Engineer: The target is a phage tail assembly protein from Salmonella enterica.

Target sequence: MNDNTMTIKGTLPVGVEYHGERHRDFELRLSTVGDEIDASEMGIPDSGYYVGLTALCLVSLGTIPPKEITYDLLRSMASTDYSLLVQARDTLKKKMLPGKSDYGNTALPASGSASTDTMTQTSGS

Starting nanobody, numbered sequentially: QVQLQESGGGLVQPGGSLRLSCAASGSTLRFRHEGWYRQPPGKQREWVATIVGGKFAVYADSVKGRFAISRDNAKNTVYLQMNDLKPEDTAVYYCNAGRGLRDSWGQGTQVTVSS

Folding the sequences together gives this model.
């Protein structure tokens, strides 16, 4: 396992064909700023940017050589498989984010006088 | 311009070990994929192992458990430790590295596994 990098593994429902074999098992990592810069320099259409970025973040897909996991290869995916990769990325993002306690609510303080106590908890700023 | 130089090839008996090195020069530092391919006599070049983002090692099935790829960032060098070598591992081994569509290839180093 790498230092500060976590990954998520999964299995594509359909899988990607490469050299006569279908590859389904993947390992995906979060993108870095460097990946985003590299994806913008790939020479692919703007509409394909996130597909290209996803290709850069796939550590593995079956036994396809990693450098062959390209934008063009991923263009051949079933869209439901790609949706699973998007979900995997979202799951991984959630695991990496510190503290997300501001959701919920926020229904504002109704005038229910949850007054003073409640407040002090979060507003240091 | 990136240049890759392989070394460490040679003749070895079955069951033996070799360590290949691939030193990169003329580059900015970070390659996205760095790895090894090999071309057995009379066959097409085939993938062996890759270190992805300098951190994640991925292997072809035929070499899993016997080969290990690693990177020394200070020396800008990638290593392939080959253990339990078999006659079918005989090939010219090529280092490959790149950041995207453009890759650099070494000139190759011969590995021969024979009694």
């Amino acid at each position: 396992m790498n230092d500060n990098t976590m990954t998520i593994k999964g299995t594509l429902p359909v899988g990607v064909e490469y050299h006569g074999e279908r590859h389904r098992d993947f390992e995906l990592r979060l993108s870095t700023v460097g990946d985003e810069i590299d994806a913008s320099e790939m020479g692919i259409p703007d509409s394909g940017y996130y597909v290209g970025l996803t290709a850069l973040c796939l550590v593995s897909l079956g036994t396809i050589p990693p450098k062959e996991i390209t934008y063009d290869l991923l263009r051949s995916m079933a869209s439901t498989d790609y949706s699973l990769l998007v979900q995997a990325r979202d799951t991984l993002k959630k695991k990496m984010l510190p503290g997300k306690s501001d959701y919920g609510n926020t229904a504002l303080p109704a005038s229910g006088s949850a007054s003073t106590d409640t407040m002090t908890q979060t507003s240091g700023s | 311009q990136v240049q890759l130089q392989e070394s460490g090839g040679g003749l070895v008996q079955p069951g033996g070990s070799l360590r290949l090195s691939c030193a990169a020069s003329g580059s900015t530092l970070r390659f996205r994929h760095e790895g090894w391919y090999r071309q057995p006599p009379g066959k097409q070049r085939e993938w062996v192992a890759t270190i992805v983002g300098g951190k994640f090692a991925v292997y072809a099935d035929s070499v899993k458990g016997r080969f290990a790829i690693s990177r020394d960032n200070a020396k800008n060098t990638v290593y392939l430790q080959m253990n339990d070598l078999k006659p079918e591992d005989t090939a010219v081994y090529y280092c490959n590295a790149g950041r995207g569509l453009r890759d650099s290839w070494g000139q190759g180093t011969q590995v021969t596994v024979s009694s």

Analyst: All structures and binding changes here are computed, not measured.

Engineer: Do the swaps Trp47Leu and Arg99Ser reduce predicted binding?

Analyst: Yes, sharply. The binder's framework Trp47 rests against target Pro65 and Pro66, while Arg99 in CDR3 forms a salt bridge with target Asp38. Leucine offers less surface and serine no charge, so either could be responsible. No reliable pose emerges, and the starting design remains the incumbent.

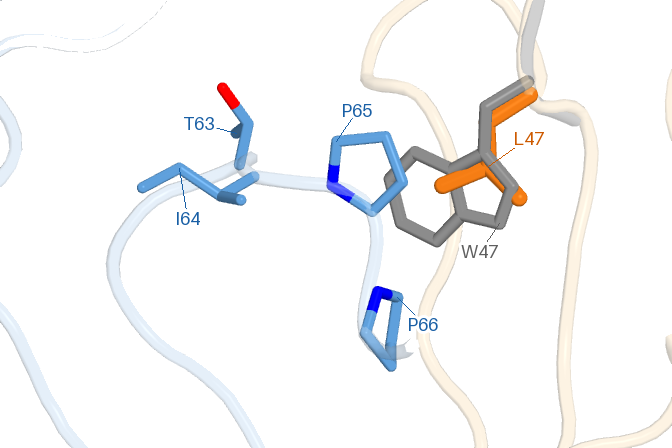
Trp47Leu overlaid on the incumbent's pose near target Pro65 and Pro66, with the old side chain gray, the new orange and target residues blue. Here and below, any dashes link polar atoms that lie close in one sampled model; some don't hold up in repeat predictions, and the text doesn't count them.

Engineer: Tell me what Val52Ile, Arg99Thr and Asp103Ser do to predicted affinity.

Analyst: They lower it greatly, leaving no dependable pose. Val52 in CDR2 touches target Pro66, and isoleucine is only a little larger. I suspect the CDR3 swaps more, since they remove the charges pairing Arg99 with target Asp38 and Asp103 with target Lys67.

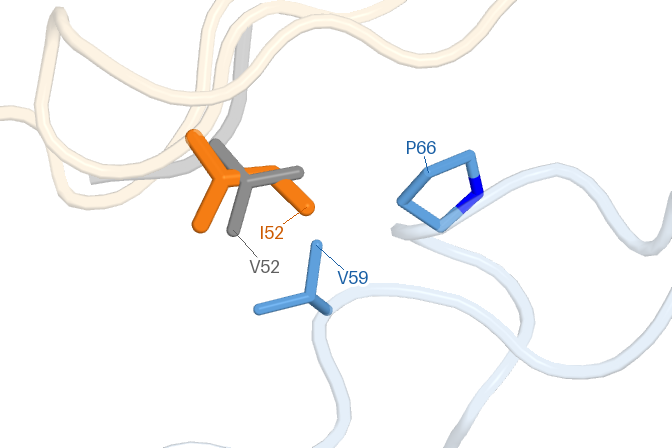
Val52Ile overlaid on the incumbent's pose near target Val59 and Pro66.

Engineer: Can you tell me whether Trp47Met, Val52Asn and Leu101Met improve or worsen modelled binding?

Analyst: They worsen it badly. Leu101 in CDR3 only grazes target Met42, but the other swaps replace a broad ring and a nonpolar side chain against target Pro66. That may weaken the packing, though the new placement is too uncertain to tell.

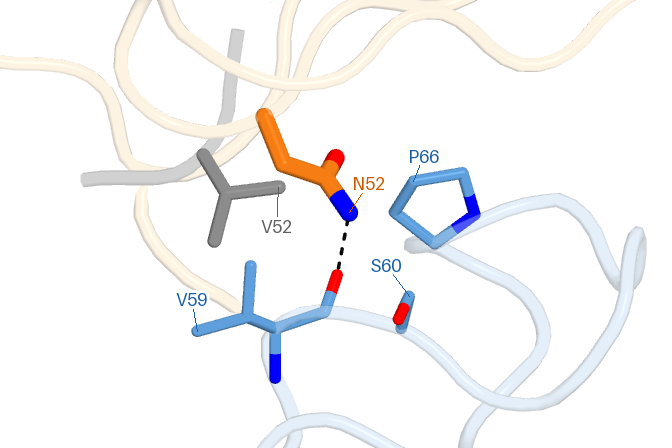
Val52Asn with target Val59, Ser60 and Pro66.

Engineer: Up, down or flat: predicted binding after Trp47Phe, Asn96Leu and Asp103Ala?

Analyst: Far down, with no trustworthy pose. Phenylalanine keeps a smaller ring at 47. In CDR3, Asn96 and Asp103 both meet target Lys67, and their nonpolar replacements would give its charged tip no partner.

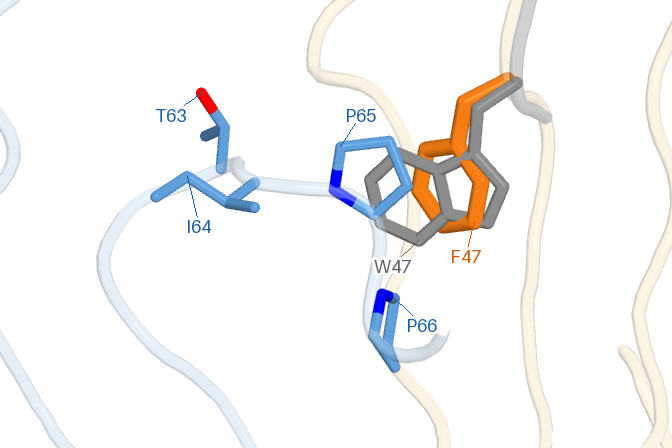
Trp47Phe overlaid on the incumbent's pose near target Pro65 and Pro66.

Engineer: What consequence do Trp47Leu and Asn96Lys have for predicted binding?

Analyst: It becomes much weaker. The ring against the target's prolines goes again, and a positive charge arrives where Asn96 meets target Lys67. Repulsion is plausible, but there is no settled pose to confirm it.

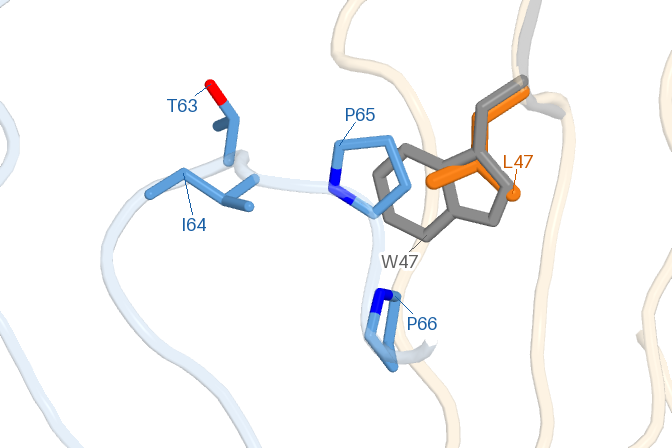
Trp47Leu overlaid on the incumbent's pose beside target Thr63, Ile64, Pro65 and Pro66.

Engineer: I need a binder at least as good as the incumbent. Does Thr50Tyr with Asn96Gln and Arg99Phe clear that bar?

Analyst: No, it is predicted to fall far short and has no convincing pose. Thr50 in CDR2 lies against target Pro66, where tyrosine may be too bulky. Glutamine lengthens the side chain facing target Lys67, and phenylalanine cannot form the salt bridge to target Asp38.

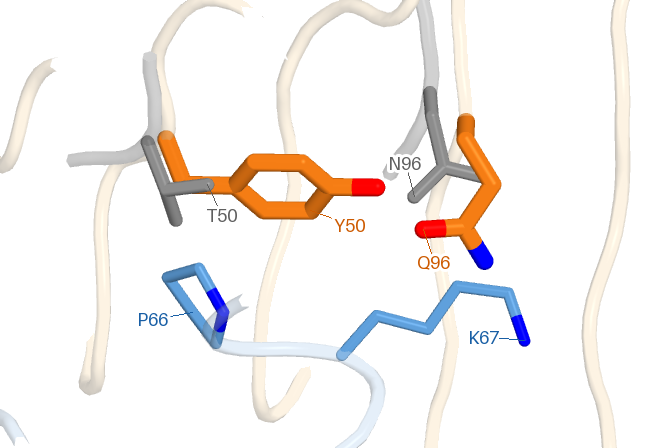
Thr50Tyr and Asn96Gln with target Pro66 and Lys67.

Engineer: Do Val52Ile, Leu101His and Asp103Tyr reduce predicted binding?

Analyst: Yes, steeply, and the pose is unresolved. The first swap is mild and the second alters a marginal contact with target Met42. Losing Asp103's negative charge beside target Lys67 seems the likeliest cause. The starting design is still the incumbent.

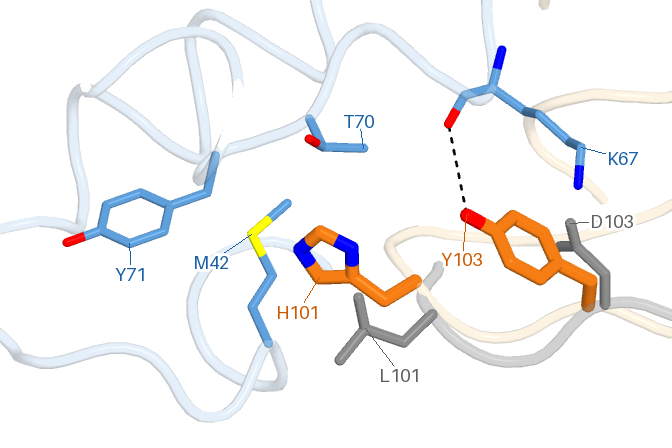
Asp103Tyr and Leu101His with target Met42, Lys67, Thr70 and Tyr71.

Engineer: Tell me what His33Tyr and Gly100Phe do to predicted affinity.

Analyst: They raise it, and both carry forward. Gly100 in CDR3 has no stable contact, whereas phenylalanine lies across target Asp38, Glu41 and Met42. In CDR1, Tyr33 keeps histidine's contact with target Lys67 but loses Pro66. The binder's Trp47 also reaches target Thr63. The newly covered surface may explain the gain, but the two swaps cannot be separated.

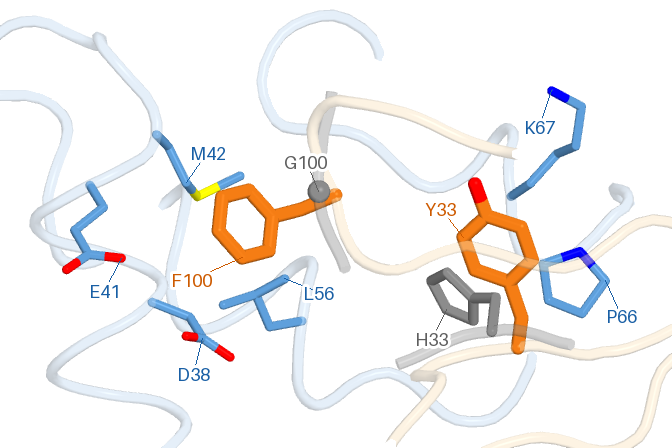
Gly100Phe and His33Tyr with target Asp38, Glu41, Met42, Pro66 and Lys67.

Engineer: Do Gly53Pro and Gly98Asp improve or worsen modelled binding?

Analyst: They worsen it. Neither glycine has a lasting contact. Pro53 in CDR2 gains a backbone hydrogen bond to target Arg29, while Asp98 in CDR3 touches target Lys67. The binder's Asn96 also hydrogen-bonds to that lysine, and Tyr33 reaches target Pro66. These gains don't explain the decline; perhaps the loops need the flexibility lost with these swaps.

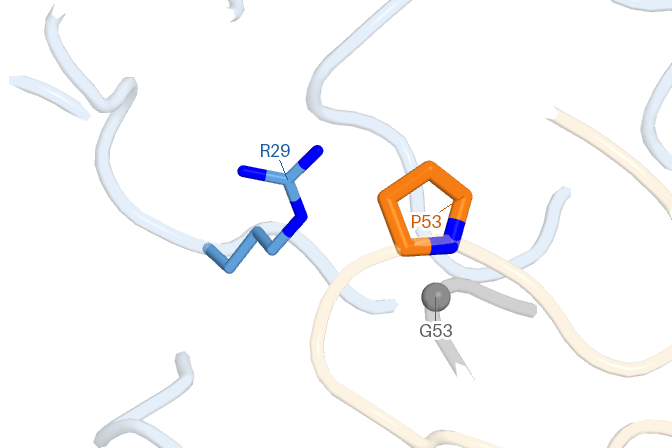
Gly53Pro with target Arg29.

Engineer: Up, down or flat: predicted binding after Arg32Leu, Gly98Ser and Phe100Leu?

Analyst: Up, making this the incumbent. Arg32 in CDR1 pairs with target Asp35 and touches Leu56, but sits near the target's positive Arg29. Leucine merely brushes these, so relief from repulsion may outweigh the lost salt bridge. Ser98 skims target Lys67, and Leu100 keeps only the contact with target Asp38. Meanwhile Tyr33 regains target Pro66 and Asn96 hydrogen-bonds to target Lys67. No single swap can take the credit.

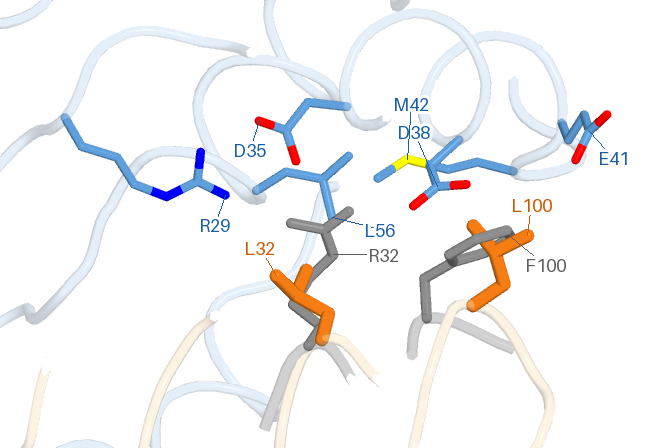
Phe100Leu and Arg32Leu with target Arg29, Asp35, Asp38, Glu41, Met42 and Leu56.

Engineer: What consequence do Val52Ile, Ser98Thr and Leu100Ile have for predicted binding?

Analyst: Essentially none, so the incumbent stays. Ile52 adds target Val59 to its Pro66 contact, Ile100 adds target Glu41 to Asp38, and Thr98 skims target Lys67 as serine does. The binder's Val58 loses target Ser60. These similar side chains seem tolerated, suggesting that Val52Ile was not the main problem earlier.

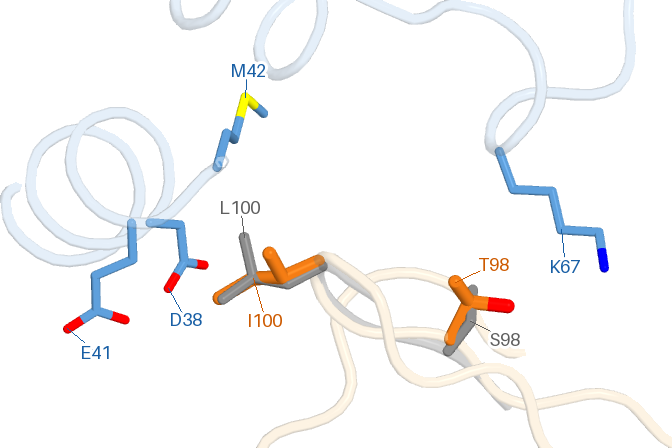
Leu100Ile and Ser98Thr with target Asp38, Glu41, Met42 and Lys67.

Engineer: Does a design with Phe56Tyr and Arg102Leu at least equal the incumbent?

Analyst: Yes, it roughly matches it in the predictions, without replacing it. Either ring at CDR2 position 56 covers target Thr5, Thr7, Arg29 and Val59, so the hydroxyl appears to add little. Position 102 in CDR3 makes no consistent contact with either side chain.

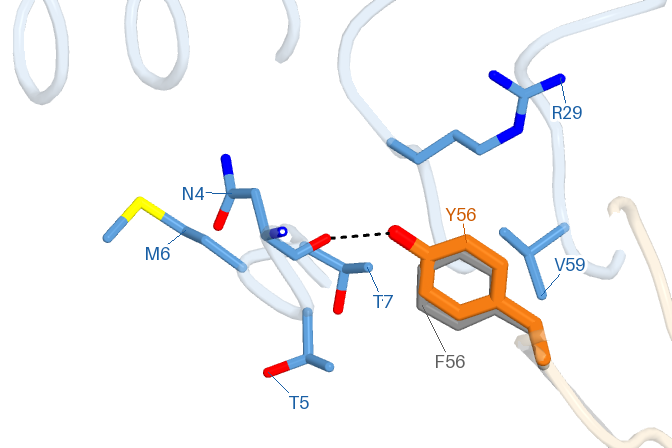
Phe56Tyr with target Thr5, Thr7, Arg29 and Val59.

Engineer: Do Thr28Asn, Phe56Tyr and Arg102Leu together reduce predicted binding?

Analyst: No, it holds, and the incumbent is unchanged. Tyr56 keeps the same partners, and neither CDR1 position 28 nor position 102 engages the target steadily, before or after. The binder's Lys55 gains a hydrogen bond to the backbone of target Asn4, with no evident benefit.

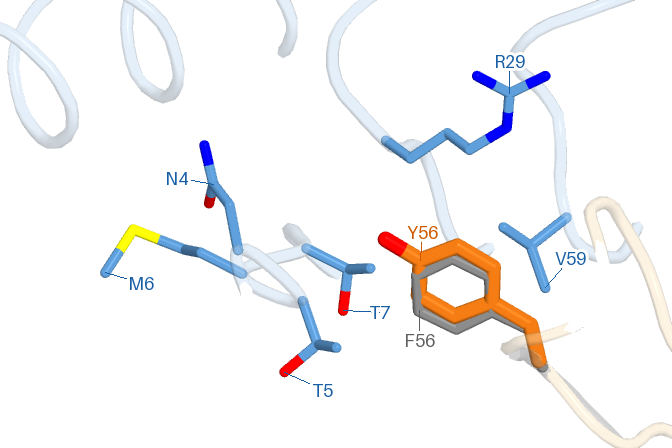
Phe56Tyr with target Asn4, Thr5, Thr7, Arg29 and Val59.

Engineer: Tell me what Gly53Pro and Leu100Phe do to predicted affinity.

Analyst: They lower it. Phe100 recovers target Glu41 and Met42, and Leu32 meets target Asp38, but Pro53, like the glycine, holds no contact. Trp47 loses target Thr63, Val52 loses target Pro66, and Phe56 loses target Thr5, while the binder's Lys55 approaches the like charge of target Arg29. Proline may distort CDR2: both designs containing it decline, though neither isolates it.

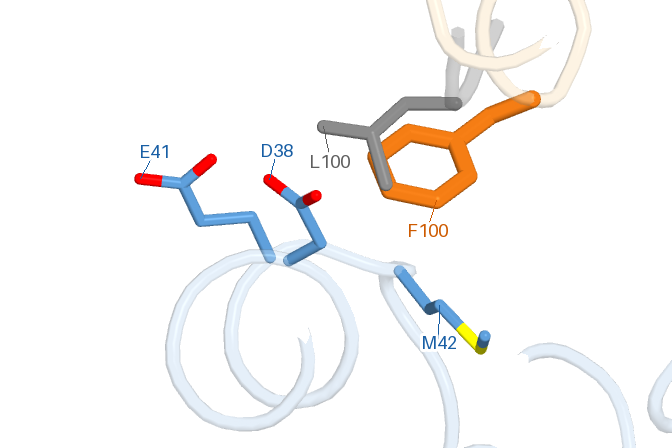
Leu100Phe with target Asp38, Glu41 and Met42.

Engineer: Can you tell me whether Trp47Met and Arg99Lys improve or worsen modelled binding?

Analyst: They worsen it. Met47 keeps target Pro65 and Pro66 but loses Thr63. Lys99 preserves the salt bridge to target Asp38, and Lys55 picks up target Thr5. Methionine may cover the prolines less well, or lysine may grip the aspartate less firmly than arginine does.

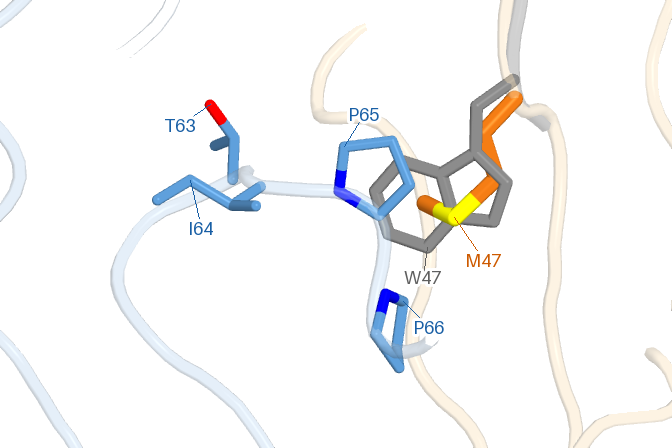
Trp47Met with target Thr63, Ile64, Pro65 and Pro66.

Engineer: Up, down or flat: predicted binding after Thr50Asn, Ser98Glu and Asp103Ser?

Analyst: Down, by a wide margin. Asn50 still touches target Pro66, though Val58 loses target Ser60. Glu98 gains a salt bridge to target Lys67, while Ser103 gives one up and scarcely reaches it. The charge's position may matter, or asparagine may suit the proline less well than threonine.

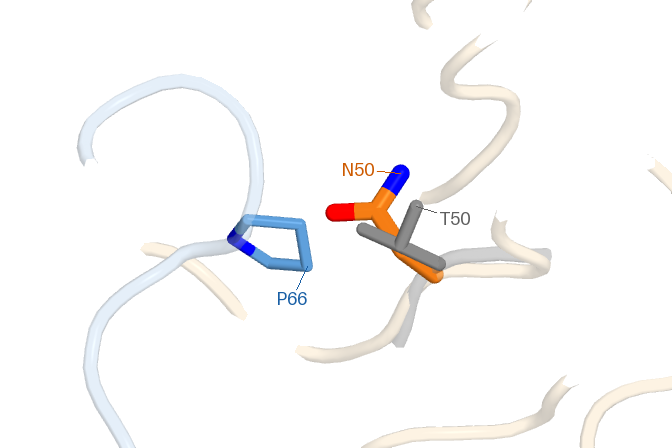
Thr50Asn with target Pro66.

Engineer: Which design is best overall?

Analyst: The incumbent carrying Arg32Leu, His33Tyr, Gly98Ser and Gly100Leu. It has a confidently modelled interface and is predicted to bind far better than the start.

Final sequence: QVQLQESGGGLVQPGGSLRLSCAASGSTLRFLYEGWYRQPPGKQREWVATIVGGKFAVYADSVKGRFAISRDNAKNTVYLQMNDLKPEDTAVYYCNASRLLRDSWGQGTQVTVSS

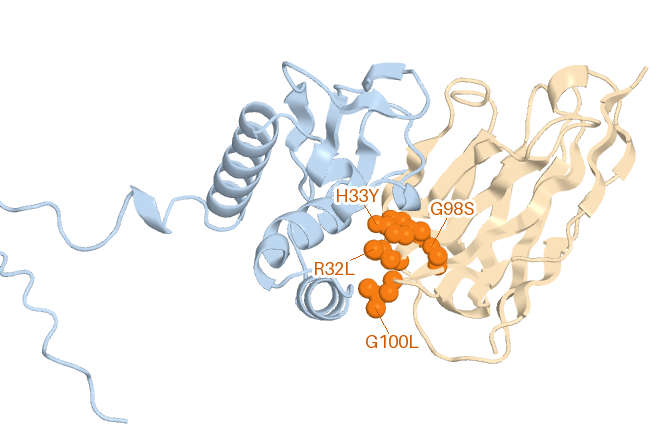
The final complex, with the target pale blue, the binder pale orange and side chains that differ from the start as orange spheres.

Engineer: What does this target want from a binder?

Analyst: The predictions favor close packing around target Pro65 and Pro66, with the binder's Trp47 against both, and Tyr33, Thr50, Val52 and Val58 against Pro66. Isoleucine also seems acceptable at 52. Target Lys67 is best met by the rings of Tyr33 and Tyr37, a hydrogen bond from Asn96 and the negative charge of Asp103.

At target Asp38, they favor the binder's Arg99 with leucine or isoleucine beside it at 100. Binder position 56 suits phenylalanine or tyrosine over the patch around target Val59. The best design also has an uncharged residue at 32, near target Arg29, and a small polar one at 98.

They disfavor shrinking Trp47, replacing Thr50, Asn96, Arg99 or Asp103, and putting proline at 53 or an acid at 98. Each warning rests on swaps made in combination, so individual blame remains an inference.